Shaping a minibinder for a RidA family protein

The binder covers a surface made mostly of loops on a RidA family protein from Pseudomonadota. The patch joins a loop near the start of the target's chain, a stretch a little further along, and a loop near the end, with small contributions from neighbouring strands. The binder is a 91-residue minibinder with three helices. All structures and binding outcomes here are computational predictions, not laboratory measurements.

Target sequence: MSDIQRLRSGARASQVVISGQRIETAGLVAKCTDKGITEQTSCVLEQLEQLLEEAGADKNRIIRVQIWLANMQDFEAMNQVYDAWVKEIDKPARACVGAQLATPDYLIEIQATAVVN

Starting binder sequence: HLSPSQEEAERKRQALVKEVKALLDEALDLVDYILKHSKATDKEVEKFKQLAEDFKYVQRNIRYIDDAKLEGIRDILHRKIKGLKEFKENN

A model of the two together, with the target as the first chain:
């Protein structure tokens, strides 16, 4: 009947939606909010990899990444982590912009689109 | 209108919101006590004032925050309250 699968659904959103081959994640934020941008970026990228694996993909299958930074002055520090993370894969489409996040404790939020294996 | 599973998810959200509101109230009370009564350096005072402003911001915006992020904020608040209580007891 339905070819849409949803993982970890809450009242307003699912953490992952799979429609055919396409995977959409929710916006992900760090659990390690007592840390700076380097550690928060690593934390979010690790969560993204875990969600993609649960959805039947991996980071090489990402086609789009959206990044929101609480402070754009973190752009280069974030990219040091991100660039290492994508070093060995084909690069996704990307947008990185500033935004006010849910609490000042969050320095970064990442959302991704991917395709199943 | 809502399915039973959607009603349960909404009930869990409302319980989470109530819990986070209570934690914010407790955290703000602790910061207020510390700023009025505890020995703190000028640098520490500025950090506590900023912390109070951050708590107030979450308070004002709580209805715009999705469940997953509210769960993270609950965890953040538990850690911050523990630290605030420790500071109060030691200063």
């Amino acid at each position: 009947m339905s070819d849409i699968q949803r993982l970890r659904s809450g009242a307003r959103a699912s953490q992952v939606v799979i429609s055919g081959q396409r995977i959409e994640t929710a916006g992900l934020v760090a659990k390690c909010t007592d840390k700076g941008i380097t550690e928060q970026t690593s934390c979010v990228l690790e969560q993204l990899e875990q969600l993609l694996e649960e959805a039947g993909a991996d980071k090489n299958r990402i086609i789009r990444v959206q990044i929101w930074l609480a402070n754009m002055q973190d752009f280069e520090a974030m990219n040091q982590v991100y660039d290492a993370w994508v070093k060995e894969i084909d690069k996704p489409a990307r947008a990185c912009v500033g935004a006010q996040l849910a609490t000042p404790d969050y320095l970064i939020e990442i959302q991704a689109t991917a395709v199943v294996n | 209108h809502l399915s039973p599973s959607q009603e349960e998810a909404e009930r869990k959200r409302q319980a989470l919101v109530k819990e986070v509101k209570a934690l914010l109230d407790e955290a703000l009370d602790l910061v207020d006590y510390i700023l009025k009564h505890s020995k703190a350096t000028d640098k520490e005072v500025e950090k506590f004032k900023q912390l109070a402003e951050d708590f107030k911001y979450v308070q004002r915006n709580i209805r715009y925050i999705d469940d997953a992020k509210l769960e993270g904020i609950r965890d953040i608040l538990h850690r911050k309250i523990k630290g605030l209580k420790e500071f109060k007891e030691n200063n």

At the start, the binder's first helix lies against target A11, and its second against target Q100, T103 and P104. A binder loop meets target R12 and A102, then leads into the third helix, whose partners include target A11, V29, T33, D105, Y106 and E109. Every change is made in the binder. Each mutant is compared with the parent sequence, meaning the best design so far.

What does G72F do in the third helix?

Result: It ranks far lower and is dropped. Binder G72 only grazes target Y106, and with phenylalanine there the model finds no convincing placement for the binder. Glycine has no side chain, so a likely explanation is that the helix sits too close to the target to admit a ring.

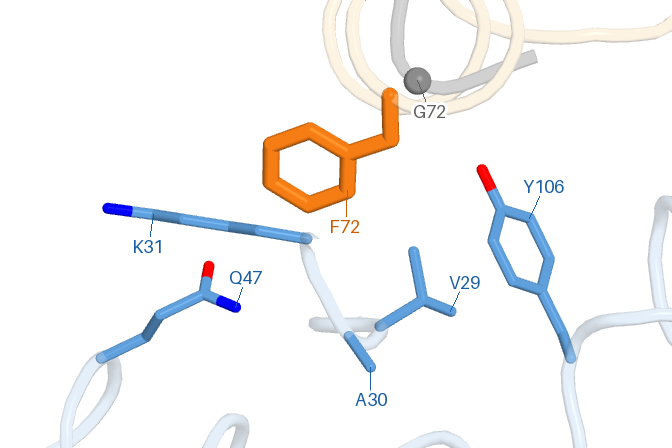
G72F near target V29, A30, K31, Q47 and Y106, with the old side chain gray, the new one orange and target residues blue. Dashes in these pictures mark polar contacts in a single prediction; the text goes by what most predictions agree on, which may be fewer bonds.

How does D67K, in the same helix, fare?

Result: The change is predicted to be very damaging, and the parent sequence stays. Binder D67 hydrogen-bonds to the backbone of target A11, whereas the mutant has no reliable docked arrangement. A short carboxylate can accept a hydrogen bond from a backbone NH, which the longer, positive lysine side chain cannot do.

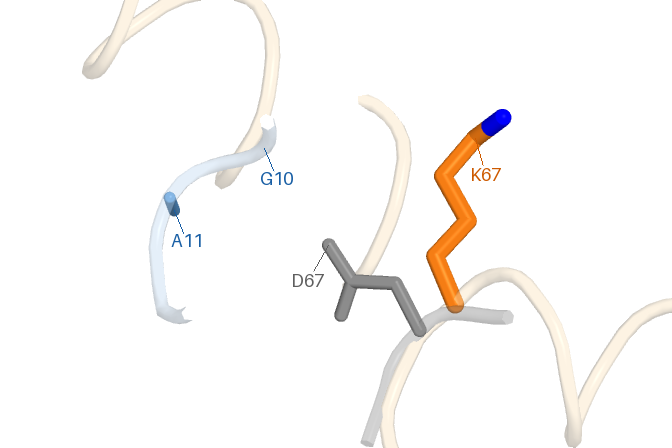
D67K beside target G10 and A11.

What follows from R13Y in the first helix?

Result: The mutant comes out ahead in the prediction and becomes the parent sequence. Binder R13 rests on target A11 but puts a positive charge near target R12. Tyrosine keeps the A11 contact while lying against R12 and hydrogen-bonding to it, and binder D67 now also touches target G10. The benefit plausibly comes from replacing a repulsion with a ring that suits arginine's flat end.

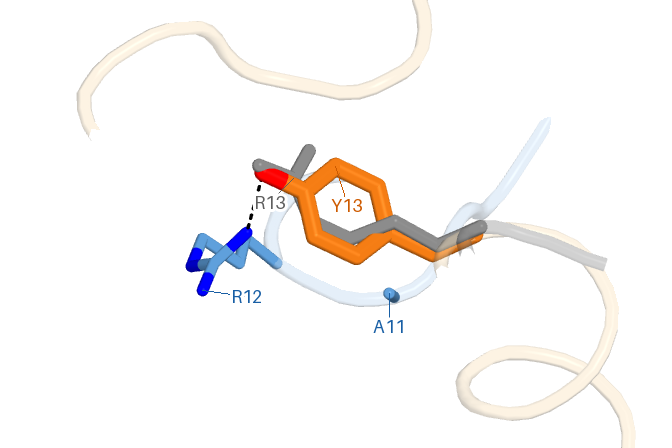
R13Y with target A11 and R12.

What about Q6M, earlier in that helix?

Result: The ranking hardly moves, so Q6 stays. Neither side chain holds a lasting contact with the target. Binder I73 trades target Y106 for A102, with no apparent net effect.

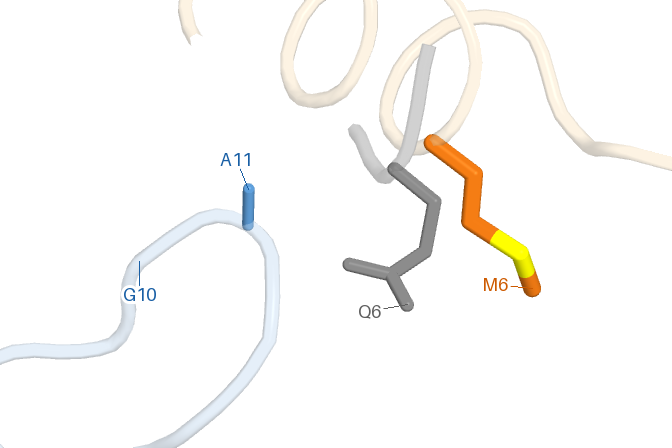
Q6M near target G10 and A11.

What happens with L28I, also in the first helix?

Result: It is predicted to be tolerated, but is not carried forward. These similar hydrophobic side chains both lie away from the interface.

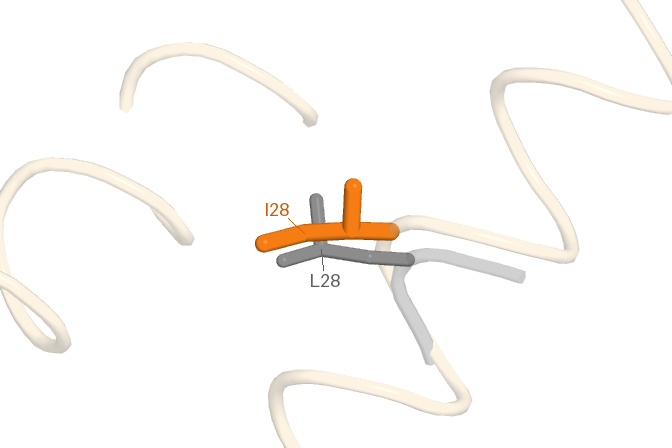
L28I, with no target residue near enough to show.

How does Y13Q compare?

Result: The modelled interaction gets weaker, and Y13 is retained. Glutamine still touches target A11 but loses the packing and hydrogen bond with R12, while binder D67 loses its contact with target G10. Since glutamine is also uncharged, this suggests that tyrosine offers more than relief from repulsion: its own contacts with R12 seem to count.

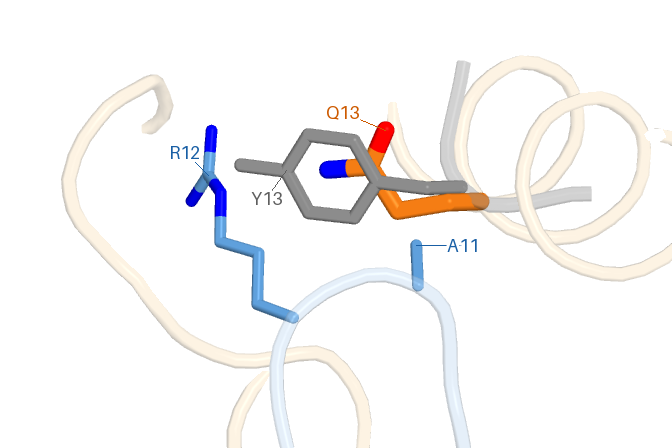
Y13Q beside target A11 and R12.

What does I65Q do in the binder loop?

Result: This mutant is predicted to bind better and takes over as the parent sequence. Both side chains lie against target A102, so the differences appear elsewhere. Binder D67 adds a hydrogen bond to the backbone of target R12, binder K69 reaches target A102, and binder I73 loses target Y106. Glutamine may let the loop and the next helix settle more favorably, though its own contact does not explain the gain.

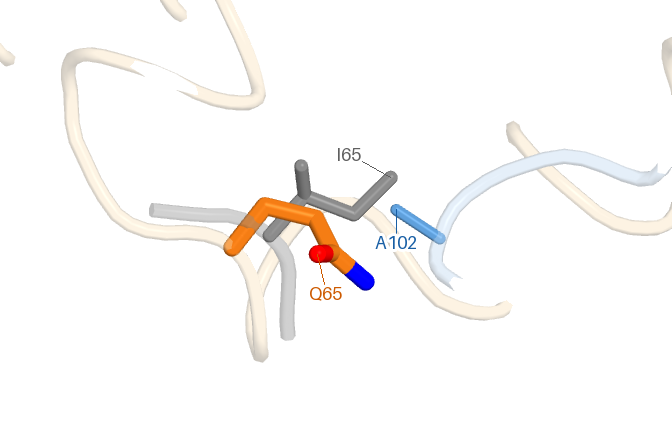
I65Q next to target A102.

What is the effect of A9Q in the first helix?

Result: The prediction is about level, and the change is set aside. Alanine and glutamine both rest on target A11, and the longer side chain finds no new partner.

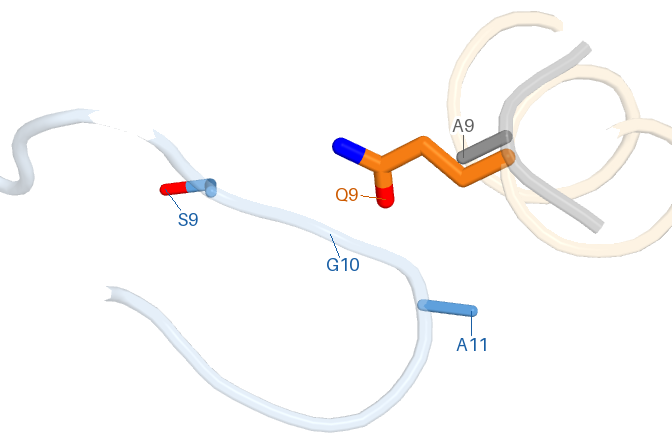
A9Q alongside target S9, G10 and A11.

How does the third helix take D75E?

Result: It ranks about the same, leaving D75 in place. The change lengthens an acidic side chain, but neither version steadily engages the target.

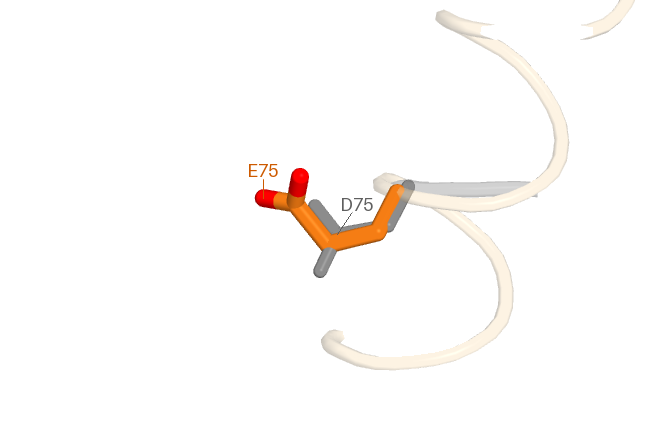
D75E, with no target residue in drawing range.

What happens when A9Q and D32Y in the first helix are combined with R63E in the loop?

Result: The combination is predicted to be advantageous, and all three changes enter the parent sequence. Binder Q9 touches target A11 as alanine did, and position 32 has no stable target contact either way. Binder R63 only brushes target R12 in the parent sequence, whereas E63 makes a backbone hydrogen bond with it. Meanwhile, binder Q65 and K69 stop packing against target A102, and K69 loses its hydrogen bond to the backbone of target G27.

Swapping a positive charge for a negative one near target R12 makes chemical sense. However, A9Q alone made little difference and the other two changes are never tested singly, so none can take the credit.

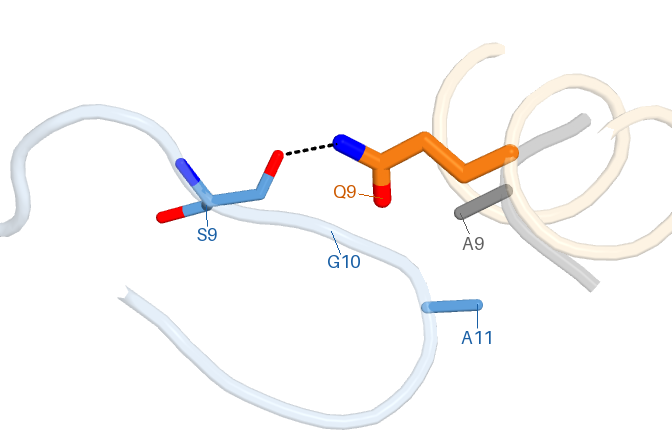
A9Q, one of the combined changes, near target S9, G10 and A11.

What comes of V45F in the second helix?

Result: The modelled interaction is essentially unchanged, and V45 stays. The larger ring, like the valine, makes no sustained contact with the target.

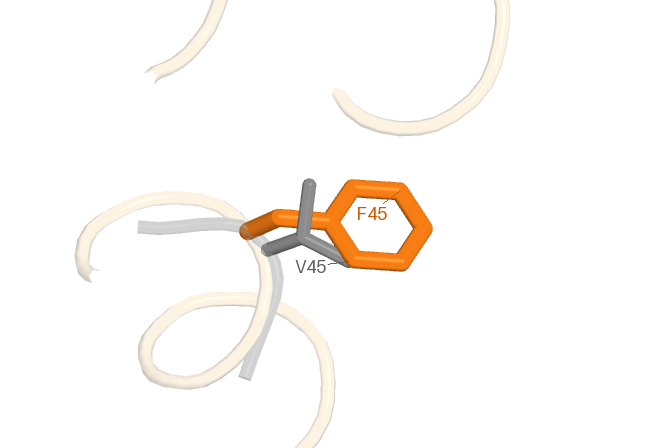
V45F, with no target residue close enough to appear.

And R11E in the first helix?

Result: The mutant comes out roughly even in the prediction and is not adopted. Binder position 11 has no regular target partner with either charge, which probably explains the indifference.

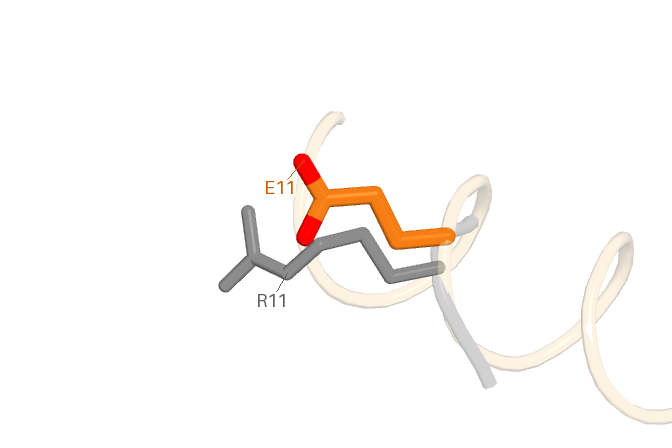
R11E, with no nearby target residue to draw.

How do Q9F, Q65S and G72L fare together?

Result: This mutant falls far behind in the prediction and is discarded. Binder F9 adds target G10 to the A11 contact, and S65 skims target R12 and A102 just as glutamine did. Binder L72 lightly touches target V29, A30 and K31 as well as Y106. Binder K69 gains backbone hydrogen bonds with target G27 and Y106.

These added contacts do not explain the drop. Crowding at position 72 is a reasonable suspect given G72F, but the three changes cannot be separated.

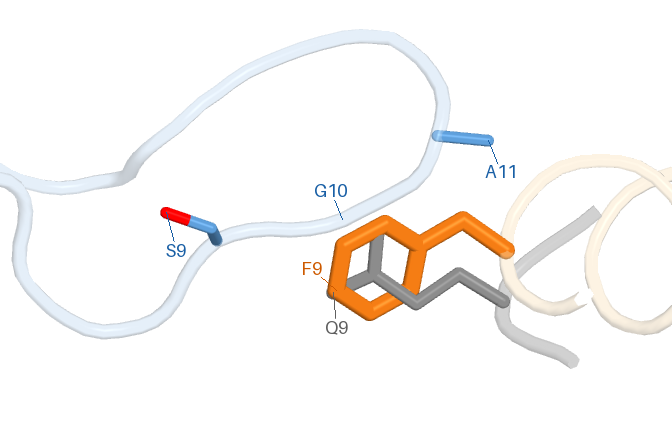
Q9F, one of the combined changes, beside target S9, G10 and A11.

What about Y64L and Q65R in the loop, with R79S in the third helix?

Result: The set ranks about level with the parent sequence, which is kept. Binder L64 preserves tyrosine's backbone hydrogen bond with target R12. Binder R65 turns a glancing contact into a hydrogen bond to the backbone of target A102, and binder K69 regains its bond to target G27. The short S79 loses arginine's hydrogen bond to target T33. Gains and losses may cancel, or each may matter little.

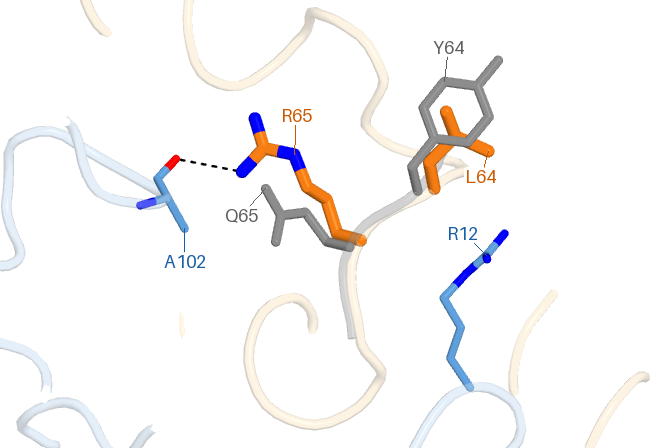
Q65R and Y64L with target R12 and A102.

What does D67R do in the third helix?

Result: The mutant is predicted to bind worse, so D67 remains. Aspartate nestles against target G10 and A11 and hydrogen-bonds to the backbone of A11 and R12, while arginine holds none of these contacts. Binder Q65, D66 and K69 pick up contacts with target A102, R12 and G27 respectively, apparently without making up the loss. Together with D67K, this suggests that the site needs a compact hydrogen-bond acceptor and is ill suited to a long, positive side chain.

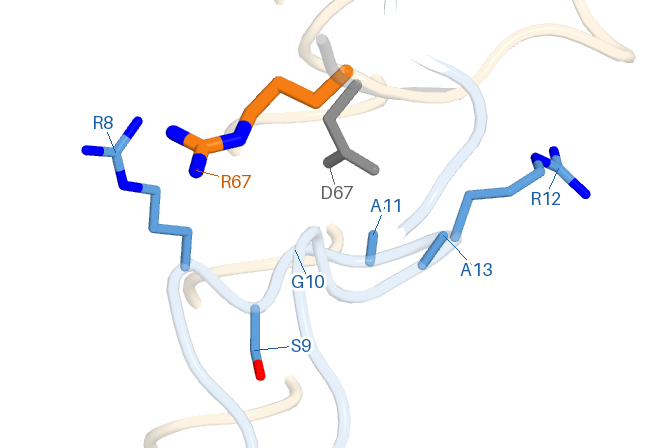
D67R by the target stretch R8, S9, G10, A11, R12 and A13.

What is the effect of Y57F in the second helix?

Result: The change is predicted to be tolerated, with no clear gain, and Y57 stays. Phenylalanine still lies against target Q100 but loses tyrosine's contact with P104 and its hydrogen bond to the backbone of L101. The hydroxyl therefore seems dispensable.

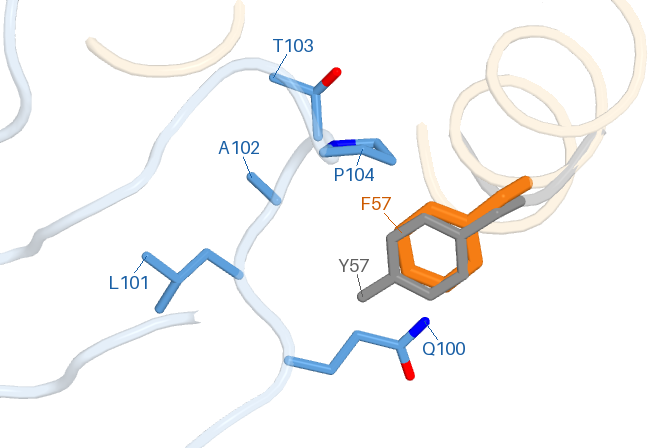
Y57F against target Q100, L101, A102, T103 and P104.

The best design overall carries A9Q, R13Y, D32Y, R63E and I65Q. It ranks far higher than the starting binder, and its interface is predicted with confidence.

Final binder sequence: HLSPSQEEQERKYQALVKEVKALLDEALDLVYYILKHSKATDKEVEKFKQLAEDFKYVQRNIEYQDDAKLEGIRDILHRKIKGLKEFKENN

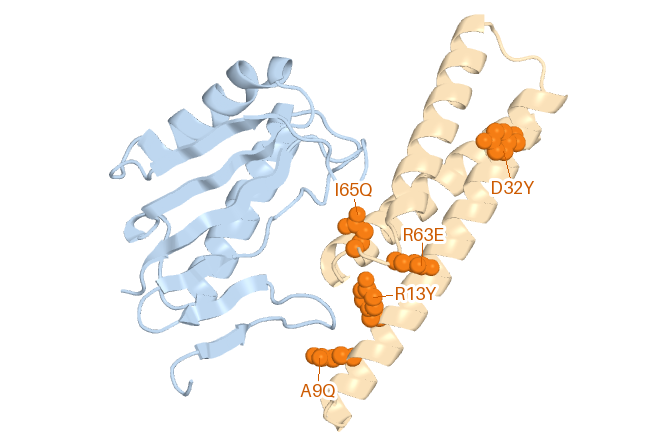
The whole final complex, with the target pale blue, the binder pale orange and side chains that differ from the start as orange spheres.

The predictions favor a binder that closely complements the target loop from G10 to A13. The clearest preferences are aspartate at binder position 67, to meet the loop's backbone, and tyrosine at 13, to pack against and hydrogen-bond with target R12. Glutamine is favored over isoleucine at 65, and glutamate at 63 fits, though it is supported only in combination.

In the modelled complex, binder D54, V58 and an aromatic ring at 57 cover the target stretch from Q100 to P104. Hydrophobic binder I76 lies on target T33, D105 and Y106, and binder K69 and K80 form salt bridges with target E109 and D105 respectively. Of these positions, only 57 is tested directly.

The predictions argue against long, positive side chains at binder position 67, arginine or glutamine in place of Y13, and bulk at 72, where glycine is the best-supported choice. Single changes at positions without a target contact offer little predicted benefit.